# Side-chain requirements of a minibinder for a Bacillus site-specific integrase

The starting design is a 67-residue minibinder that rests its first helix against a largely helical surface of a Bacillus site-specific integrase, with its second helix touching the edge of the site. All structures and binding effects described here come from computation, and none is an experimental measurement.

Target sequence, possibly a single domain of the integrase: MENISAPKVRKKEMKYYEAEEAQKCIQELYAREPIHWRLYFLAAMIGGLRRGEAIALEWDKDVDFEEGGFHVTRNIPKTVNDEAHIKEIKTIGSTRFVAMPDWYMDELKEYQMIWKREKFRLGDAWEGGDKQYVFHGGTGKPFYYTTPTYRWSKFAKKIDLKYIRLHDLRHTMVTLLIEEGAHFSTI

Starting binder sequence: DEREKEREEEIINIKVQLHLVEIFQFFLEIRLKRGGGKNAEEIKKQLKALEKEKEKLKKKLKKLKAQ

Predicted starting complex, target first:
Amino acid sequence: MENISAPKVRKKEMKYYEAEEAQKCIQELYAREPIHWRLYFLAAMIGGLRRGEAIALEWDKDVDFEEGGFHVTRNIPKTVNDEAHIKEIKTIGSTRFVAMPDWYMDELKEYQMIWKREKFRLGDAWEGGDKQYVFHGGTGKPFYYTTPTYRWSKFAKKIDLKYIRLHDLRHTMVTLLIEEGAHFSTI
Amino acid sequence: DEREKEREEEIINIKVQLHLVEIFQFFLEIRLKRGGGKNAEEIKKQLKALEKEKEKLKKKLKKLKAQ
């Protein structure tokens, strides 16, 4: 029997990774990306965080190790003159707690220790001031707002999987739960 | 040397498989806590299947780490 090929007609639909593709993506994140980029993209994939929401996360304000997740209350939708434009999420339905798996929070705590050592190592070269941005560009400033999109694009093009956009990544787990619900019923 | 490298790669592979299983359990448990609706029994069956897969993977991992 010949292998089933992809459908011949392509539509502009939301793309997502199937379960095996998500597994491969995660394997490639462990193999290719430093821990902070892996945790950033997993926050999008697992938690559904938007690009600017993940950029805006601060250890002392937004990371809840006790409840195991993120309080998503702010967004950095753009960077102007190397300054992040912090925006409070004004819509009540958009301000939320995002629970994360225990293993993710364990790795996030490991990264927090690395983060603290890097801040100490940099001393006066630290540019984050009193802000505790979880994900930063190397000196404590949050990522420039388009950097995660470029980083994801480069990573996604190198792995042996179909290309999806960073925006598409955040829909992965919701879509997988809908599609795999039927699949898991046959296990 | 070669054996140690293959072992480490397989350990990582099983760890990632465990992470994926745990992600699915995590979201199914959230759906069940929201009442599960008409799908509650199906969700419970899926959780049971995932727990079996998780235990299988844990046994593999324990064996590899003991070598």
């Amino acid at each position: 029997m010949e292998n089933i090929s992809a459908p011949k007609v392509r539509k502009k639909e939301m793309k997502y990774y199937e379960a095996e593709e998500a597994q491969k993506c995660i394997q490639e994140l462990y193999a290719r990306e430093p821990i902070h980029w892996r945790l950033y993209f997993l926050a999008a994939m697992i938690g559904g965080l938007r690009r600017g929401e993940a950029i805006a996360l601060e250890w002392d304000k937004d990371v809840d190790f006790e409840e195991g997740g993120f309080h998503v209350t702010r967004n950095i939708p753009k960077t102007v003159n190397d300054e992040a434009h912090i925006k409070e999420i004004k819509t009540i339905g958009s301000t939320r707690f995002v629970a994360m798996p225990d293993w993710y929070m364990d790795e996030l705590k490991e990264y927090q220790m690395i983060w603290k050592r890097e801040k100490f190592r940099l001393g006066d070269a630290w540019e984050g001031g009193d802000k505790q941005y979880v994900f930063h560009g190397g000196t404590g400033k949050p990522f420039y707002y388009t950097t995660p999109t470029y980083r994801w694009s480069k990573f996604a093009k190198k792995i042996d999987l179909k290309y999806i956009r960073l925006h598409d990544l955040r829909h992965t787990m919701v879509t997988l739960l809908i599609e795999e619900g039927a699949h898991f019923s046959t296990i | 040397d070669e054996r140690e490298k293959e072992r480490e790669e397989e350990i990582i592979n099983i760890k990632v498989q465990l992470h994926l299983v745990e992600i699915f359990q995590f979201f199914l448990e959230i759906r069940l806590k929201r009442g599960g609706g008409k799908n509650a029994e199906e969700i419970k069956k899926q959780l049971k299947a995932l727990e079996k897969e998780k235990e299988k993977l844990k046994k593999k991992l324990k064996k590899l780490k003991a070598q």

Along the first helix, binder N13 hydrogen-bonds to target Q27, and binder V16 lies against target I26, Q27 and Y30. Binder H19 hydrogen-bonds to target Y30 and E107 and, like binder E22, meets target W103. A hydrophobic stretch follows: binder I23 and F27 share target I46 and M173, binder F24 reaches target A19, L176, E180 and F184, and binder F26 covers target A99, M100 and P101. From the second helix, binder Q46 and L50 touch target F184.

Each step makes substitutions in the best binder so far, called the reference.

## The first helix and its neighbors

Step 1, K15L+E22D+I23M, reduces predicted binding. In the reference, binder K15 has no steady partner, while E22 and I23 both touch target W103. The shorter aspartate might reach that ring less easily, but the variant cannot be placed with confidence and no single substitution can be blamed.

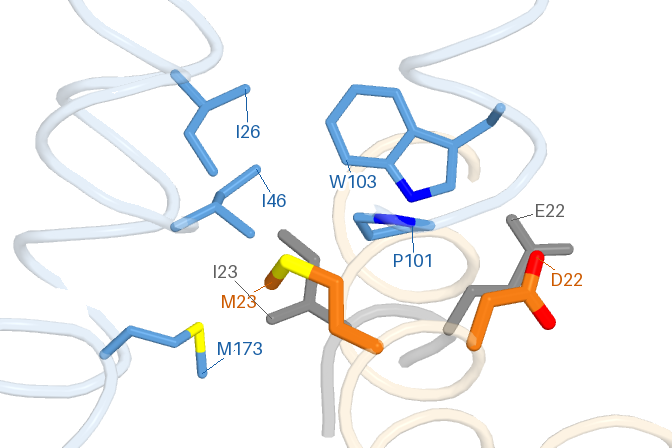
I23M and E22D are shown near target I46, W103 and M173, with old side chains in gray, new ones in orange and target residues in blue. Here and below, any dashes link polar atoms that lie close in one sampled model; the discussion ignores those that don't recur across predictions.

Step 2, N13F+V16S, gives a better predicted binder and becomes the reference. Binder F13 trades a hydrogen bond to target Q27 for packing against it, and the smaller S16 keeps target I26 and Q27 but leaves Y30. Binder I12, K15 and Q17 now reach target Q27, Y30 and Q23, respectively, although binder L50 loses target F184. A small residue at position 16 may let this stretch of helix settle closer.

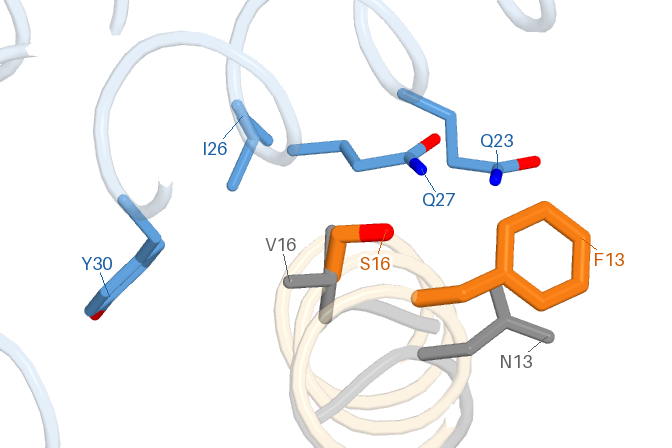
V16S and N13F are shown with target Q23, I26, Q27 and Y30.

In step 3, I23M+Q46A is predicted to destabilize the complex. Binder M23 retains the isoleucine's contacts with target I46, W103 and M173 and adds target I26, while binder A46 touches target F184 as the glutamine does. These contacts do not explain the loss.

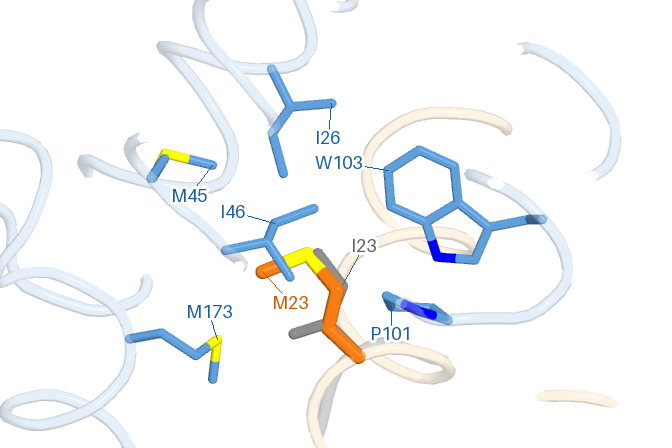
I23M is shown among target I26, M45, I46, W103 and M173.

With H19F+F24Y in step 4, predicted binding is greatly reduced, and no reliable pose emerges. Phenylalanine cannot make the histidine's hydrogen bonds to target Y30 and E107. Tyrosine adds a hydroxyl to a ring that lies among the nonpolar target residues A19, M173, L176 and L177. Either mismatch could be responsible.

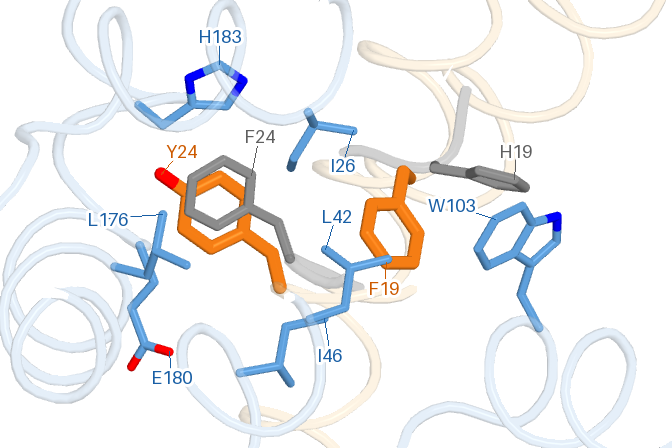
H19F and F24Y are shown with target I26, W103, L176 and E180.

Step 5, L20G+E42M, yields a much poorer predicted binder, whose placement is uncertain. Binder E42 has no lasting target contact in the reference, whereas L20 lies against target A19, Q23 and I26. Glycine removes that side chain and tends to weaken helices, making it the likelier cause.

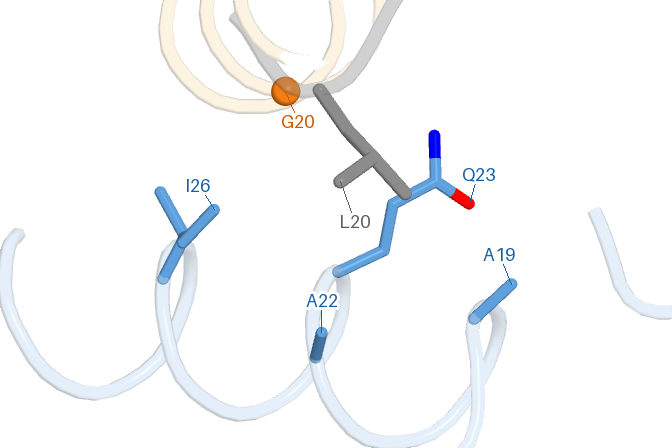
L20G is shown facing target A19, A22, Q23 and I26.

Q17M+L20N+F26M, in step 6, is predicted to destabilize the complex severely and leaves the binding geometry unresolved. In the reference, binder Q17 touches target Q23, and binder F26 spans target A99 to P101. Losing that ring could matter, as could putting polar asparagine in the leucine's place, a reading consistent with step 5.

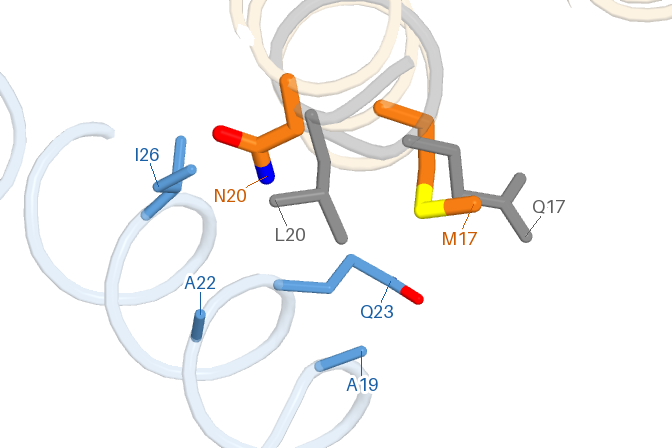
L20N and Q17M are shown near target A19, A22, Q23 and I26, with the variant laid onto the earlier design's pose.

## The middle of the site, around target W103

Step 7, I23L+E42L, leaves predicted binding essentially unchanged, and the reference stays. Binder L23 keeps target I46 and M173 and exchanges target W103 for P101. Binder position 42 still has no steady partner, and binder I12 gains target A31. The pocket around position 23 seems to accept more than one aliphatic shape.

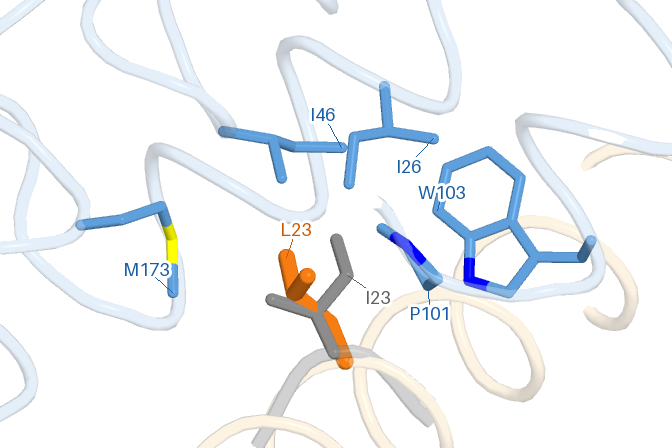
I23L is shown with target I46, P101, W103 and M173.

In step 8, H19R+I23M+E53K greatly improves predicted binding, and all three substitutions are carried forward. Binder R19 keeps the hydrogen bond to target Y30, forms a salt bridge with target E107 and adds a backbone hydrogen bond with target W103. Its long side chain also lies along target I26, Y30 and W103. Binder M23 has the same partners as the isoleucine, K53 makes no consistent contact here, and I12 picks up target A31. Arginine, which suits an aromatic surface bordered by an acid, is the most plausible source of the gain, although it is not tested alone.

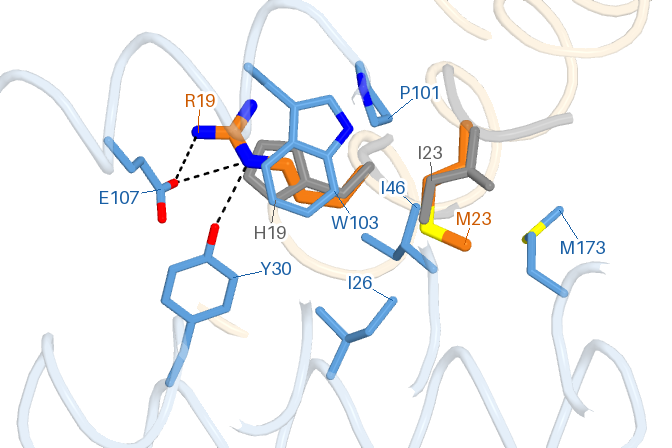
I23M and H19R are shown with target Y30, I46, W103, E107 and M173.

## The flanks, at target Y30 and F184

Step 9, S16W+L28Y, sharply reduces predicted binding and gives no trustworthy pose. In the reference, binder S16 hydrogen-bonds to target Q23 and fits against target I26 and Q27, where tryptophan is probably too bulky. Tyrosine may also disturb the contact between binder L28 and target F184.

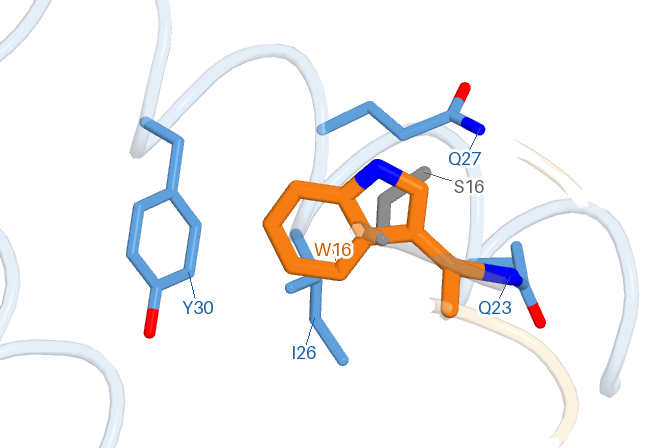
S16W is shown beside target Q23, I26, Q27 and Y30.

I12V+F24N+R31L makes a far poorer predicted binder in step 10. Binder F24 is surrounded by target A19, M173, L176, L177, F184 and I187, and asparagine holds none of them steadily. The shorter V12 loses target A31, and binder S16 loses its hydrogen bond to target Q23. A new contact between binder L31 and target L177 does not compensate. Vacating the hydrophobic pocket is probably the main cost.

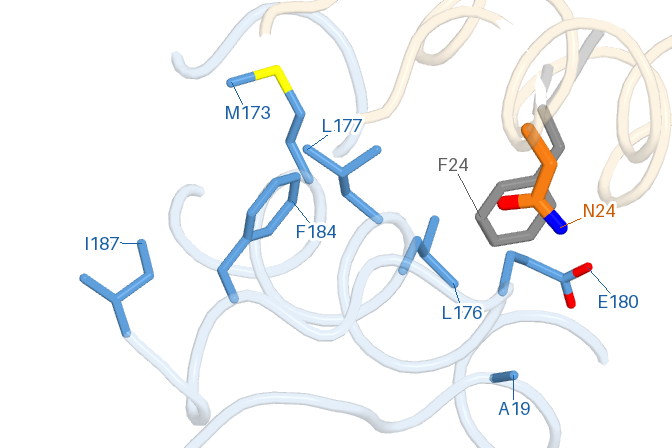
F24N is shown among target A19, M173, L176, L177, F184 and I187.

Step 11, K15L+E22Q, is predicted to stabilize the complex and supplies the new reference. Binder positions 15 and 22 keep their respective partners, target Y30 and W103, and binder I12 gains target Y30. Leucine may offer the tyrosine ring a better nonpolar surface, while glutamine removes a charge beside the tryptophan. K15L and I23M have now each appeared in an improved design, which casts suspicion on E22D in step 1, although the surrounding sequence differs.

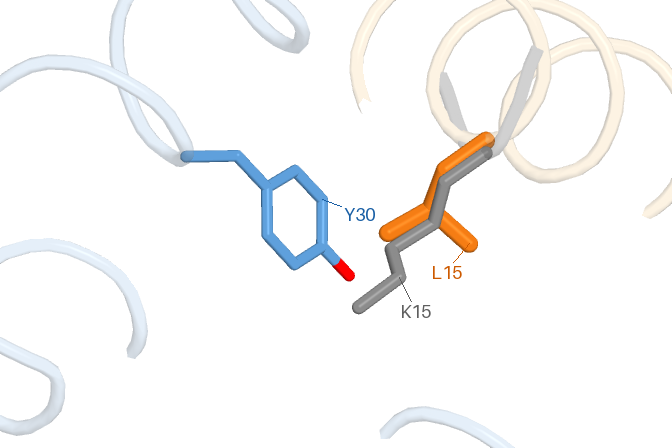
K15L is shown next to target Y30.

In step 12, I12L+R19Y strongly reduces predicted binding. Binder Y19 still meets target Y30 and W103, but it offers target E107 only a hydrogen bond in place of the salt bridge. It also gives up target I26 and the hydrogen bond to Y30. Binder L12 retains only target A31, and binder L15 loses target Y30. Both the missing charge and the looser packing may contribute.

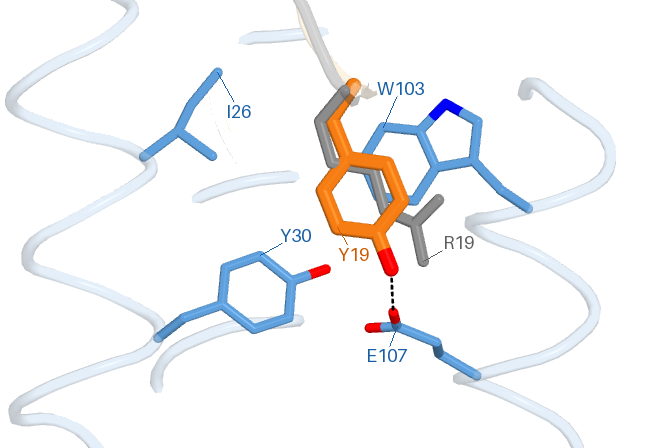
R19Y is shown with target I26, Y30, W103 and E107.

## The hydrophobic face, around target M173

Step 13, F13W+R19T+F24I, is predicted to destabilize the complex greatly, and the binder shifts on the target. Binder position 13 moves from target Q27 to Q23. T19 has no salt bridge, and instead hydrogen-bonds to target W103 and sits against target I46, P101 and M173. Binder I24 reaches only target E180 and F184. The shift suggests that the smaller side chains at positions 19 and 24 no longer hold the helix in place.

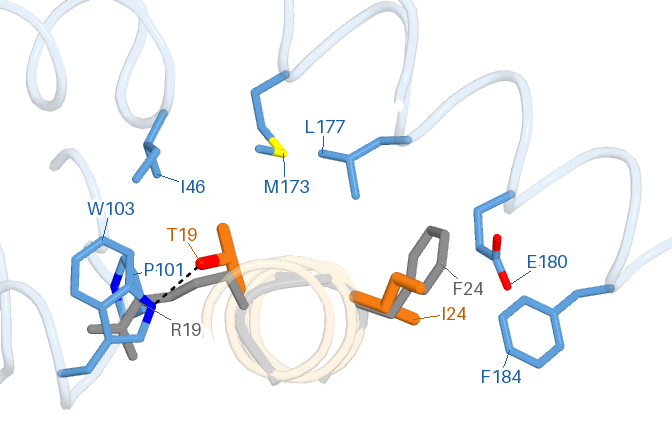
R19T and F24I are shown with target I46, W103, M173, E180 and F184, with the old binder laid onto the new pose.

With L15V+F24W+L28Y, step 14 produces a much poorer predicted binder. V15 keeps the contact with target Y30. W24 touches target L176 and E180 but loses target A19, M173, F184 and I187, as though the larger ring cannot enter the pocket. Binder Y28 merely grazes target E180, whereas the leucine rests on F184, and binder Q46 loses its hydrogen bond to the backbone of target G181. L28Y also occurs in step 9, so the tryptophan may not be solely responsible.

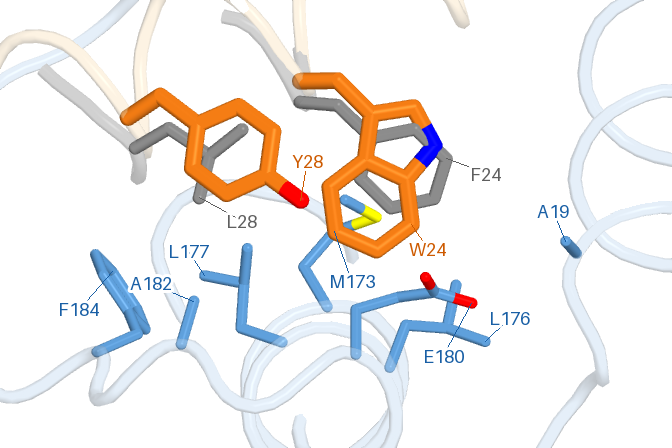
F24W and L28Y are shown with target A19, M173, L176, E180 and F184.

In step 15, F27E+Q46N reduces predicted binding by a wide margin. Binder E27 stays against target M173 and L177 but loses target I46, while binder N46 preserves the bond to the target G181 backbone and touches F184. Binder L20 and L28 gain contacts, and I12 loses target Y30. The likeliest penalty is a carboxylate sitting on a nonpolar surface in place of an aromatic ring.

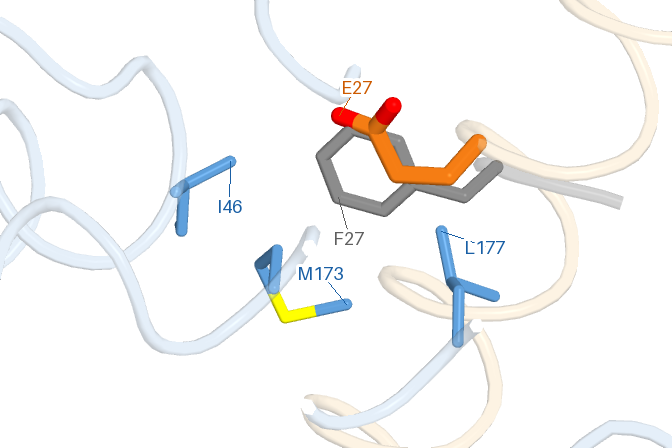
F27E is shown against target I46, M173 and L177.

## The interface as a whole

The best design is the reference from step 11. It carries N13F+K15L+V16S+H19R+E22Q+I23M+E53K, has a confidently modelled interface, and is a far better predicted binder than the starting design.

Final binder sequence: DEREKEREEEIIFILSQLRLVQMFQFFLEIRLKRGGGKNAEEIKKQLKALEKKKEKLKKKLKKLKAQ

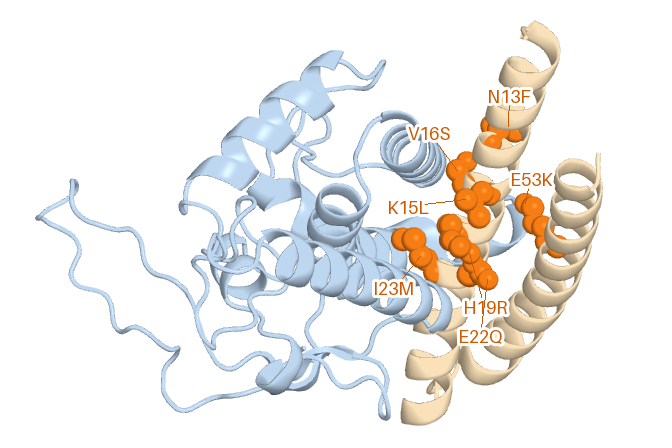
The whole final complex is shown with the target in pale blue, the binder in pale orange and the side chains that differ from the start as orange spheres.

The predictions favor a helix that combines a charged anchor with a closely fitted hydrophobic face. The anchor is arginine at binder position 19, lying along target Y30 and W103 and pairing with E107. The face needs phenylalanine at binder positions 24 and 27, around target M173, supported by leucines at 20 and 28 and a medium-sized nonpolar residue at 23. Binder F26 covers target A99 to P101.

Near target Q27 and Y30, the favored design has a small residue at binder position 16 and nonpolar ones at 12, 13 and 15, with neutral glutamine at 22 beside target W103. In the final model, binder Q46 and K53 hydrogen-bond to the target backbone at G181 and I187, though their separate contributions are unknown.

Because the substitutions come in groups, the cautions are inferences. The predictions argue against replacing the arginine with an uncharged residue, adding bulk at binder positions 16 or 28, placing glycine or a polar residue at 20, changing the size or polarity of the ring at 24, and putting a negative charge at 27.